The starting design was a nanobody modelled against a DUF2007 domain-containing protein from Flavobacterium. All structures and binding outcomes here were computed, not measured, and these predictions would need testing by experiment.

Target sequence: MALVKVYSGSEIEVAPVKAVLEEAGINPVVKNNVQSATLAGFGSFGQAMELYVEGYEADKAKTLITNYIK

Starting nanobody: QVQLQESGGGLVQPGGSLRLSCAASGSDLFLYKAGWYRQAPGKQRELVAAISVFRRTDYADSVKGRFTISRDNAKNTVYLQMNSLKPEDTAVYYCTARSVFDGEIYWGQGTQVTVSS

Modelled complex:
Amino acid sequence: MALVKVYSGSEIEVAPVKAVLEEAGINPVVKNNVQSATLAGFGSFGQAMELYVEGYEADKAKTLITNYIK
Amino acid sequence: QVQLQESGGGLVQPGGSLRLSCAASGSDLFLYKAGWYRQAPGKQRELVAAISVFRRTDYADSVKGRFTISRDNAKNTVYLQMNSLKPEDTAVYYCTARSVFDGEIYWGQGTQVTVSS
Repeated sequence: MALVKVYSGSEIEVAPVKAVLEEAGINPVVKNNVQSATLAGFGSFGQAMELYVEGYEADKAKTLITNYIK
Repeated sequence: QVQLQESGGGLVQPGGSLRLSCAASGSDLFLYKAGWYRQAPGKQRELVAAISVFRRTDYADSVKGRFTISRDNAKNTVYLQMNSLKPEDTAVYYCTARSVFDGEIYWGQGTQVTVSS
């Protein structure tokens, strides 16, 4: 089974996105990818927090995330 | 893929103001974190301001209280209002956007801001 990235954000912002997925029964893997950060000197924007889901869950996860951000 | 085009740069006196605009095309900006970087000659590129998809903002210490980033998702545009400009703000300013889905980062071509008496 392959994990697919469905979200990249700050540590503060990833928490509610993760909760949206969990409420729908999707249990994402959380990764901290410091090489993907584009900032120097910014706190919440200096960390690249990533959510990964199983490939078969990716379309549902992206739909949930899109609707949450709208 | 999103394409970014900056505008609004120019020459301004110390204490003056400029508003930079970054128009996005090819994709809807509401799914992107957006930001402004700047690079002065001989210096490394630095993040100036960032705004999340949830409109949370963050600023470099050197610009706090003087610069304001905002987004208008209906116009597919991000702005940087720059007030109380100083000569040390002189740089090329780059708009950037980062997809919340794949984390890919896109850059504009830059707009020159020159603050000089």

Residues are numbered sequentially along each chain, without an antibody scheme. All three binding loops met the target. In CDR1, F30 and L31 lay against the target's C-terminal helix around T66. In CDR2, V53 and F54 met target I69, S52 hydrogen-bonded to target E13, and A50 rested against target F45. In CDR3, R98 bonded to target S36, V100 and D102 ran along the target strand from K5 to S8, and F101 reached target K62 and I65. This design was the first parent, the running best against which each candidate was compared.

## Candidate 1: S52Y

The CDR2 swap S52Y was disfavored by the calculation. Serine had hydrogen-bonded to target E13 and touched F45, whereas tyrosine only leaned against E13. A new bond between binder K33 and target Q47 did not compensate, suggesting that the site suited a small polar side chain.

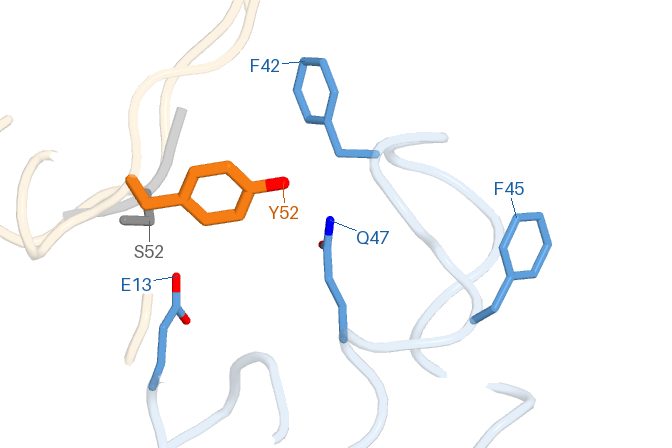
S52Y beside target E13, F42, F45 and Q47, with the old side chain in gray, the new one in orange and target residues in blue. Throughout, dashed lines are the polar contacts of just the one model drawn; some don't hold up in repeat predictions, and the text doesn't count them.

## Candidate 2: R98D

R98D, in CDR3, came out behind in the prediction. Arginine's hydrogen bonds to target S36 disappeared, and the short aspartate found no lasting partner. The nanobody also shifted, losing the backbone bond from its D102 to target K5.

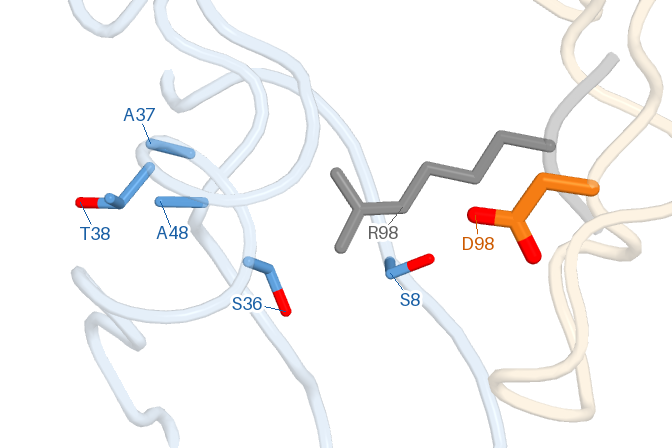
R98D with target S8, S36, A37 and T38.

## Candidate 3: L31N

With L31N, the nanobody was less likely to bind, by the model. This CDR1 leucine had rested against T66 of the target helix, a contact asparagine did not maintain. A polar amide was probably a poor substitute for a nonpolar surface there.

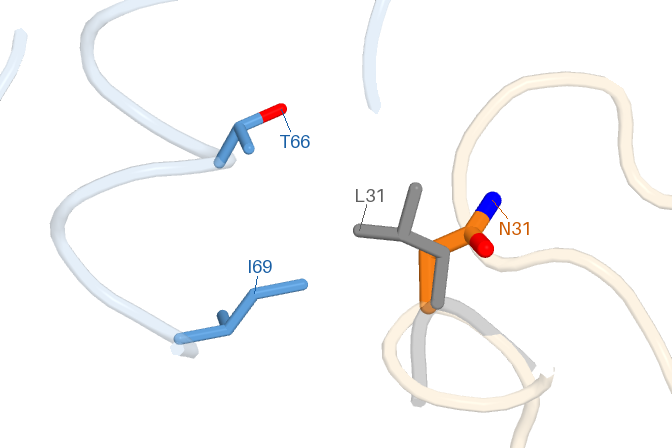
L31N near target T66 and I69.

## Candidate 4: V100Q

The CDR3 swap V100Q fell behind the parent in the prediction. Glutamine still lay against target Y7, but the main-chain hydrogen bond with target S8 was lost, as was the bond from binder D102 to target K5. Branched valine favors an extended backbone and may have kept the loop aligned with the target strand.

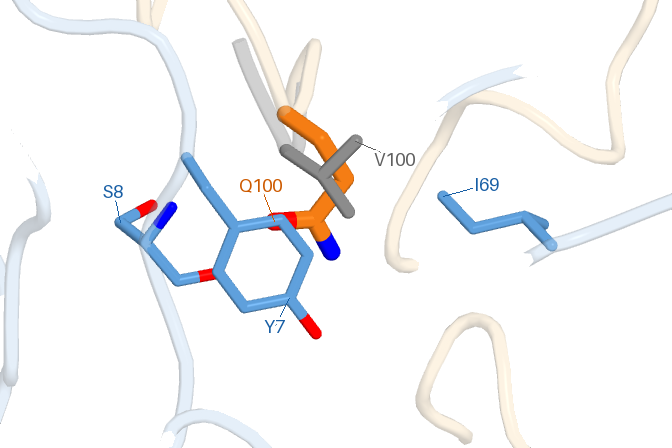
V100Q alongside target Y7, S8 and I69.

## Candidate 5: F101T

F101T, one position further along CDR3, was disfavored by the calculation. Phenylalanine had reached target K62 and I65, while threonine merely grazed target K5, V6 and Y7, and binder D102 again lost its bond. Threonine was probably too small to span the gap to the helix.

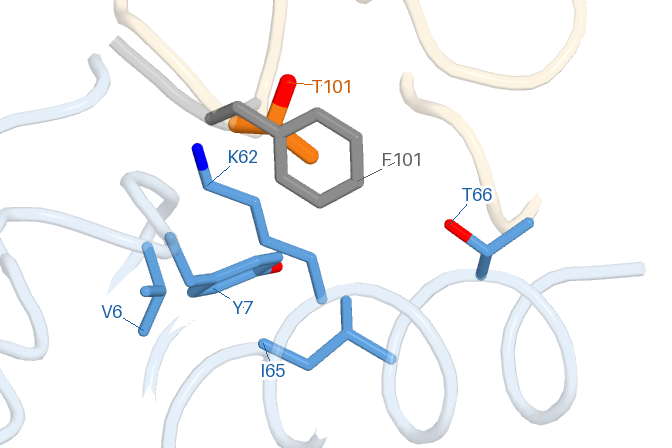
F101T among target V6, Y7, K62 and I65.

## Candidate 6: S52K, Y59K and V100D

Combining S52K and Y59K in CDR2 with V100D in CDR3 made the nanobody far less likely to bind, by the model. It could not be placed reliably on the target, so no new contacts could be read. Binder S52 and V100 had bonded to target E13 and S8, respectively, and disturbing both was a plausible cause, though no swap could be singled out.

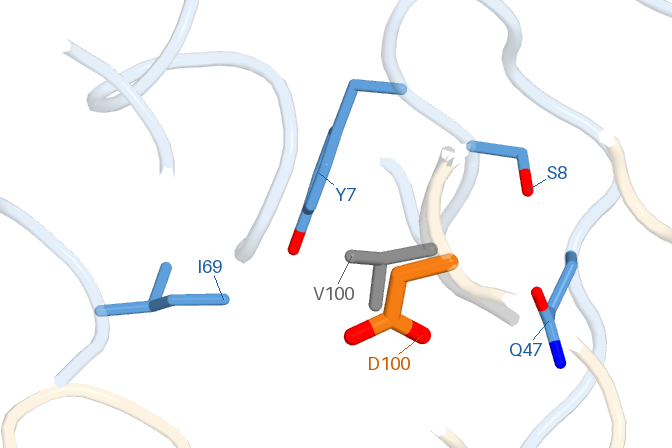
V100D with target Y7, S8, Q47 and I69.

## Candidate 7: F30H, A50Y and R98Q

F30H, A50Y and R98Q, one in each loop, together came out behind in the prediction. Histidine only brushed target T66, I69 and K70, where phenylalanine had sat closely. Tyrosine kept target F45 and added contact with F42 and a hydrogen bond to Q47, while glutamine traded the bonds to target S36 for contact with F42. The nanobody shifted, and the gains apparently did not offset the losses.

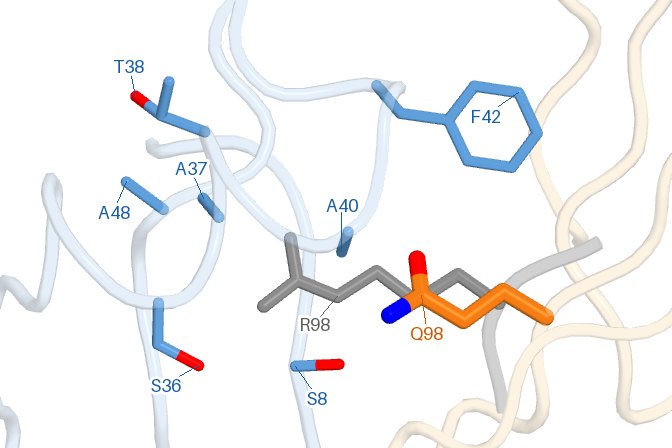
R98Q near target S8, S36, A40 and F42.

## Candidate 8: Y59F

Y59F, in CDR2, came out level with the parent in the prediction. Neither ring made a lasting contact with the target, so the missing hydroxyl probably mattered little. The swap was not kept.

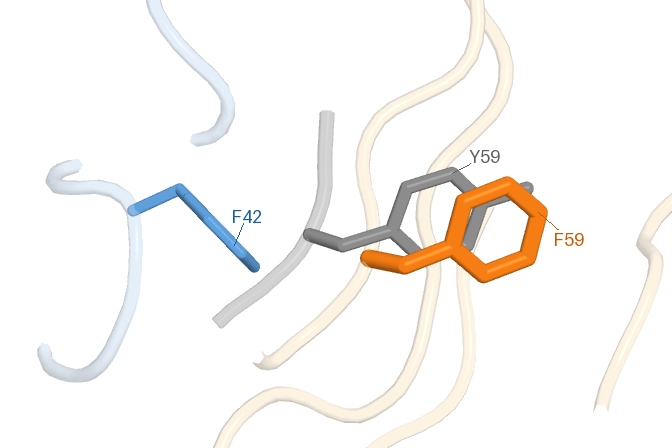
Y59F shown with target F42.

## Candidate 9: D58S

The neighboring swap D58S was neither favored nor disfavored by the calculation. Aspartate had only skimmed target S44 and F45, and serine engaged neither. Binder Y37 and R98 gained contacts with that target loop without a clear net benefit, and the parent stayed unchanged.

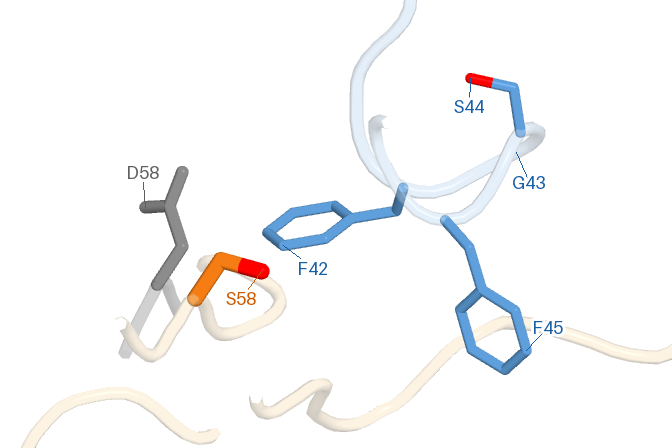
D58S beside target F42, G43, S44 and F45.

## Candidate 10: Y59W

Y59W left the nanobody about as likely to bind, by the model. Even the larger tryptophan found no regular partner on the target, consistent with a position outside the interface. Tyrosine was retained.

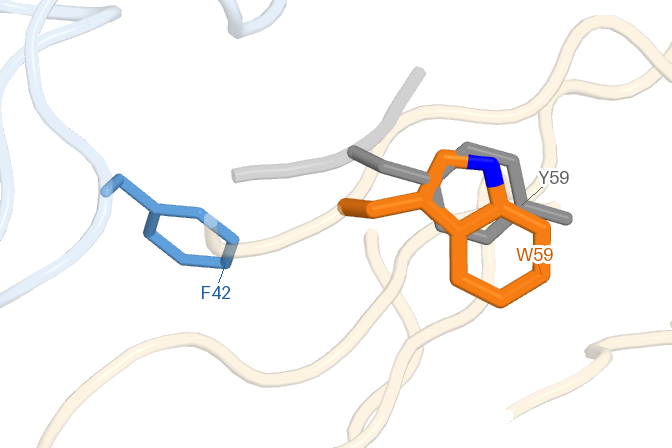
Y59W shown with target F42.

## Candidate 11: A50M, Y59L and F101P

The combination of A50M, Y59L and F101P was strongly disfavored by the calculation, and no dependable bound arrangement emerged. In the parent, A50 had met target F45, and F101 had met target K62 and I65. Proline may have distorted CDR3, or methionine crowded CDR2, but their effects could not be separated.

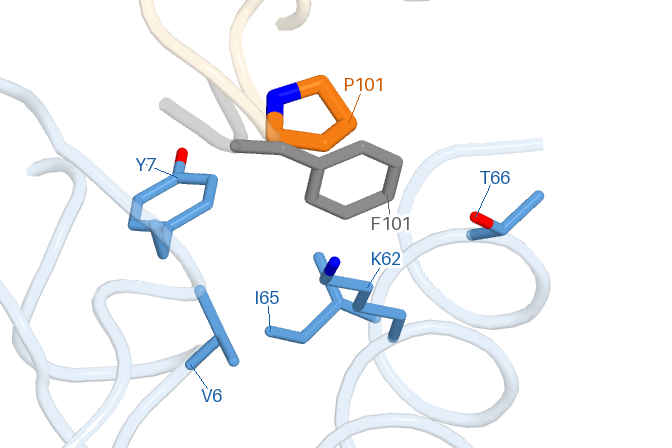
F101P with target V6, Y7, K62 and I65.

## Candidate 12: R98E

R98E came out ahead in the prediction and became the new parent. In place of arginine's bonds to target S36, glutamate lay against target L39 and hydrogen-bonded to its backbone. Binder K33 also gained a bond to the backbone of target S8 and contacts with L39 and A40. Since aspartate had been disfavored here, negative charge alone could not explain the gain. Glutamate's extra methylene probably brought its carboxylate within reach of the target backbone.

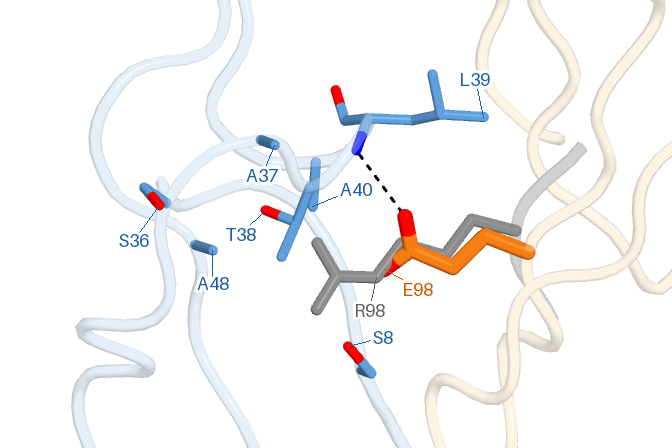
R98E among target S8, S36, L39 and A40.

## Candidate 13: F101L

On the new parent, F101L was disfavored by the calculation. Phenylalanine had contacted target K62 and I65 and, in this background, formed a main-chain bond with target Y7. Leucine kept only I65. Bonds from binder K33 to target S8 and from binder D58 to target S44 also vanished, suggesting that the smaller side chain altered how the nanobody was seated.

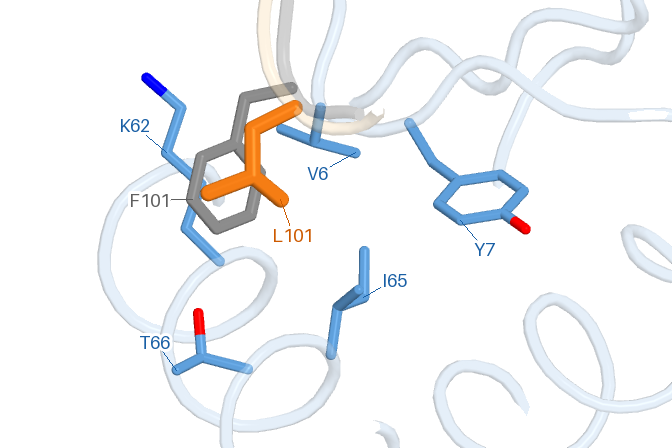
F101L near target Y7, K62 and I65.

## Candidate 14: K33H

The CDR1 swap K33H was favored by the calculation and was carried forward with R98E. Histidine preserved lysine's bond to the backbone of target S8 and its contact with L39, while exchanging target A40 for G9. A compact ring may have held these interactions with less cost in flexibility than the long, charged lysine.

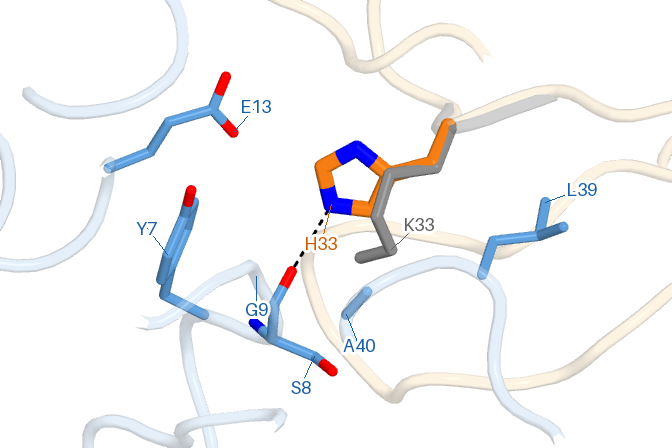
K33H among target S8, G9, L39 and A40.

## Candidate 15: L31I, S99F and F101L

Together, L31I in CDR1 and S99F and F101L in CDR3 made the nanobody more likely to bind, by the model, and all three were kept. Isoleucine retained target T66 and added I69. Binder S99 had lightly touched target S8, whereas F99 had no consistent partner. Leucine at 101 now held both target K62 and I65, as phenylalanine had. Because F101L alone had been disfavored on the previous parent, its effect may have depended on its neighbors. Wider coverage of the helix perhaps helped, but the contacts did not establish which swap produced the gain.

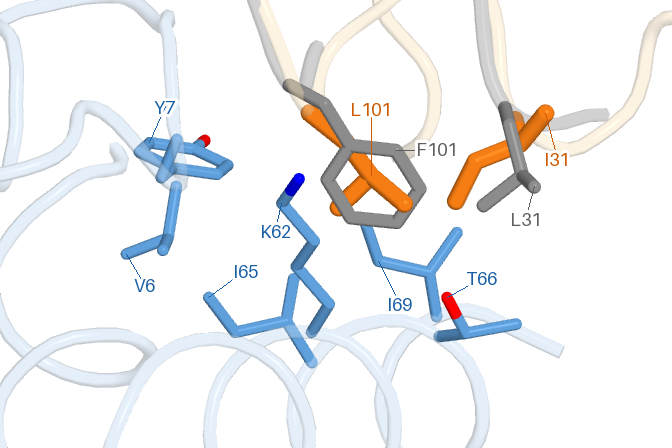
F101L and L31I with target K62, I65, T66 and I69.

## Candidate 16: I31F, A50V and G103E

I31F, A50V and G103E together came out far behind in the prediction, and the parent stood. Binder F31 added contact with target K70, and V50 with target L39. In CDR3, E103 formed a salt bridge with target K5 and a hydrogen bond to target N33, but lay near the like-charged target E50. Meanwhile, binder F30 lost target T66, and binder E98 and D102 lost their respective bonds to target S8 and K5. Charge repulsion, crowding or the loss of glycine's flexibility could each have outweighed the added contacts.

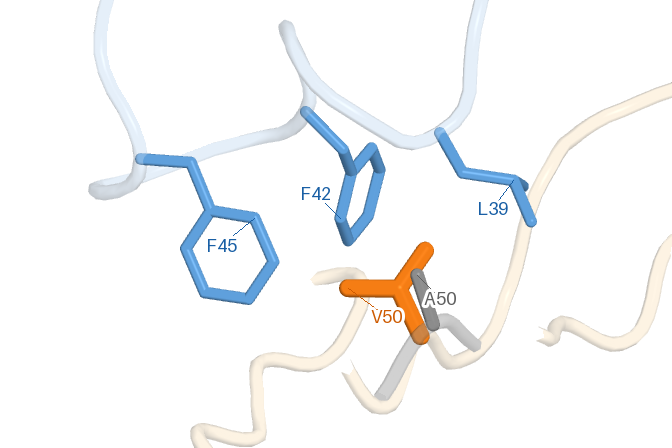
A50V beside target L39, F42 and F45.

## The final design

Candidate 15 was the best overall and stood far ahead of the start in the prediction. It carried L31I, K33H, R98E, S99F and F101L, and its interface was modelled with confidence.

Final nanobody: QVQLQESGGGLVQPGGSLRLSCAASGSDLFIYHAGWYRQAPGKQRELVAAISVFRRTDYADSVKGRFTISRDNAKNTVYLQMNSLKPEDTAVYYCTAEFVLDGEIYWGQGTQVTVSS

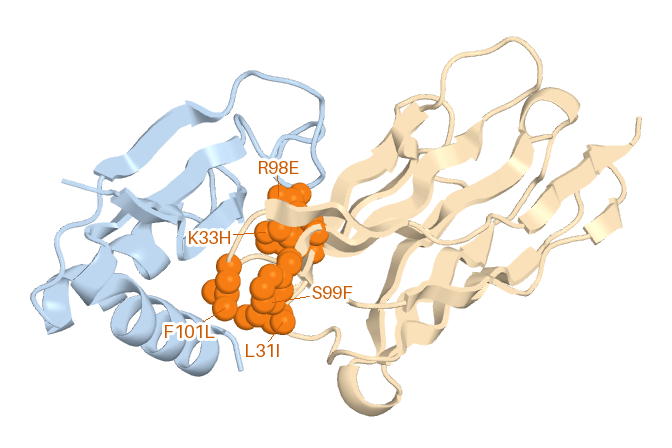
The whole final complex, with the target in pale blue, the binder in pale orange and side chains that differ from the start as orange spheres.

The predictions favored a binder that covered the target's C-terminal helix with nonpolar side chains, at binder positions 30, 31, 53, 54 and 101. Position 101 called for a sizeable hydrophobic residue, with leucine favored only alongside other swaps. Along the target strand, binder V100 and D102 supplied backbone hydrogen bonds. Where that strand met the target loop around L39, the preferred binder residues were glutamate at 98 and histidine at 33, the only gains traced to single swaps. In CDR2, a small S52 and a positive R56 engaged target E13, while A50 and D58 lay against target F42 and F45.

Aromatic exchanges at binder position 59 made little predicted difference. The calculations argued against a bulky residue at 52, a short acid at 98 and the polar replacements tried at 31, 100 and 101. They also disfavored combinations that added new contacts at the expense of established hydrogen bonds to the target strand.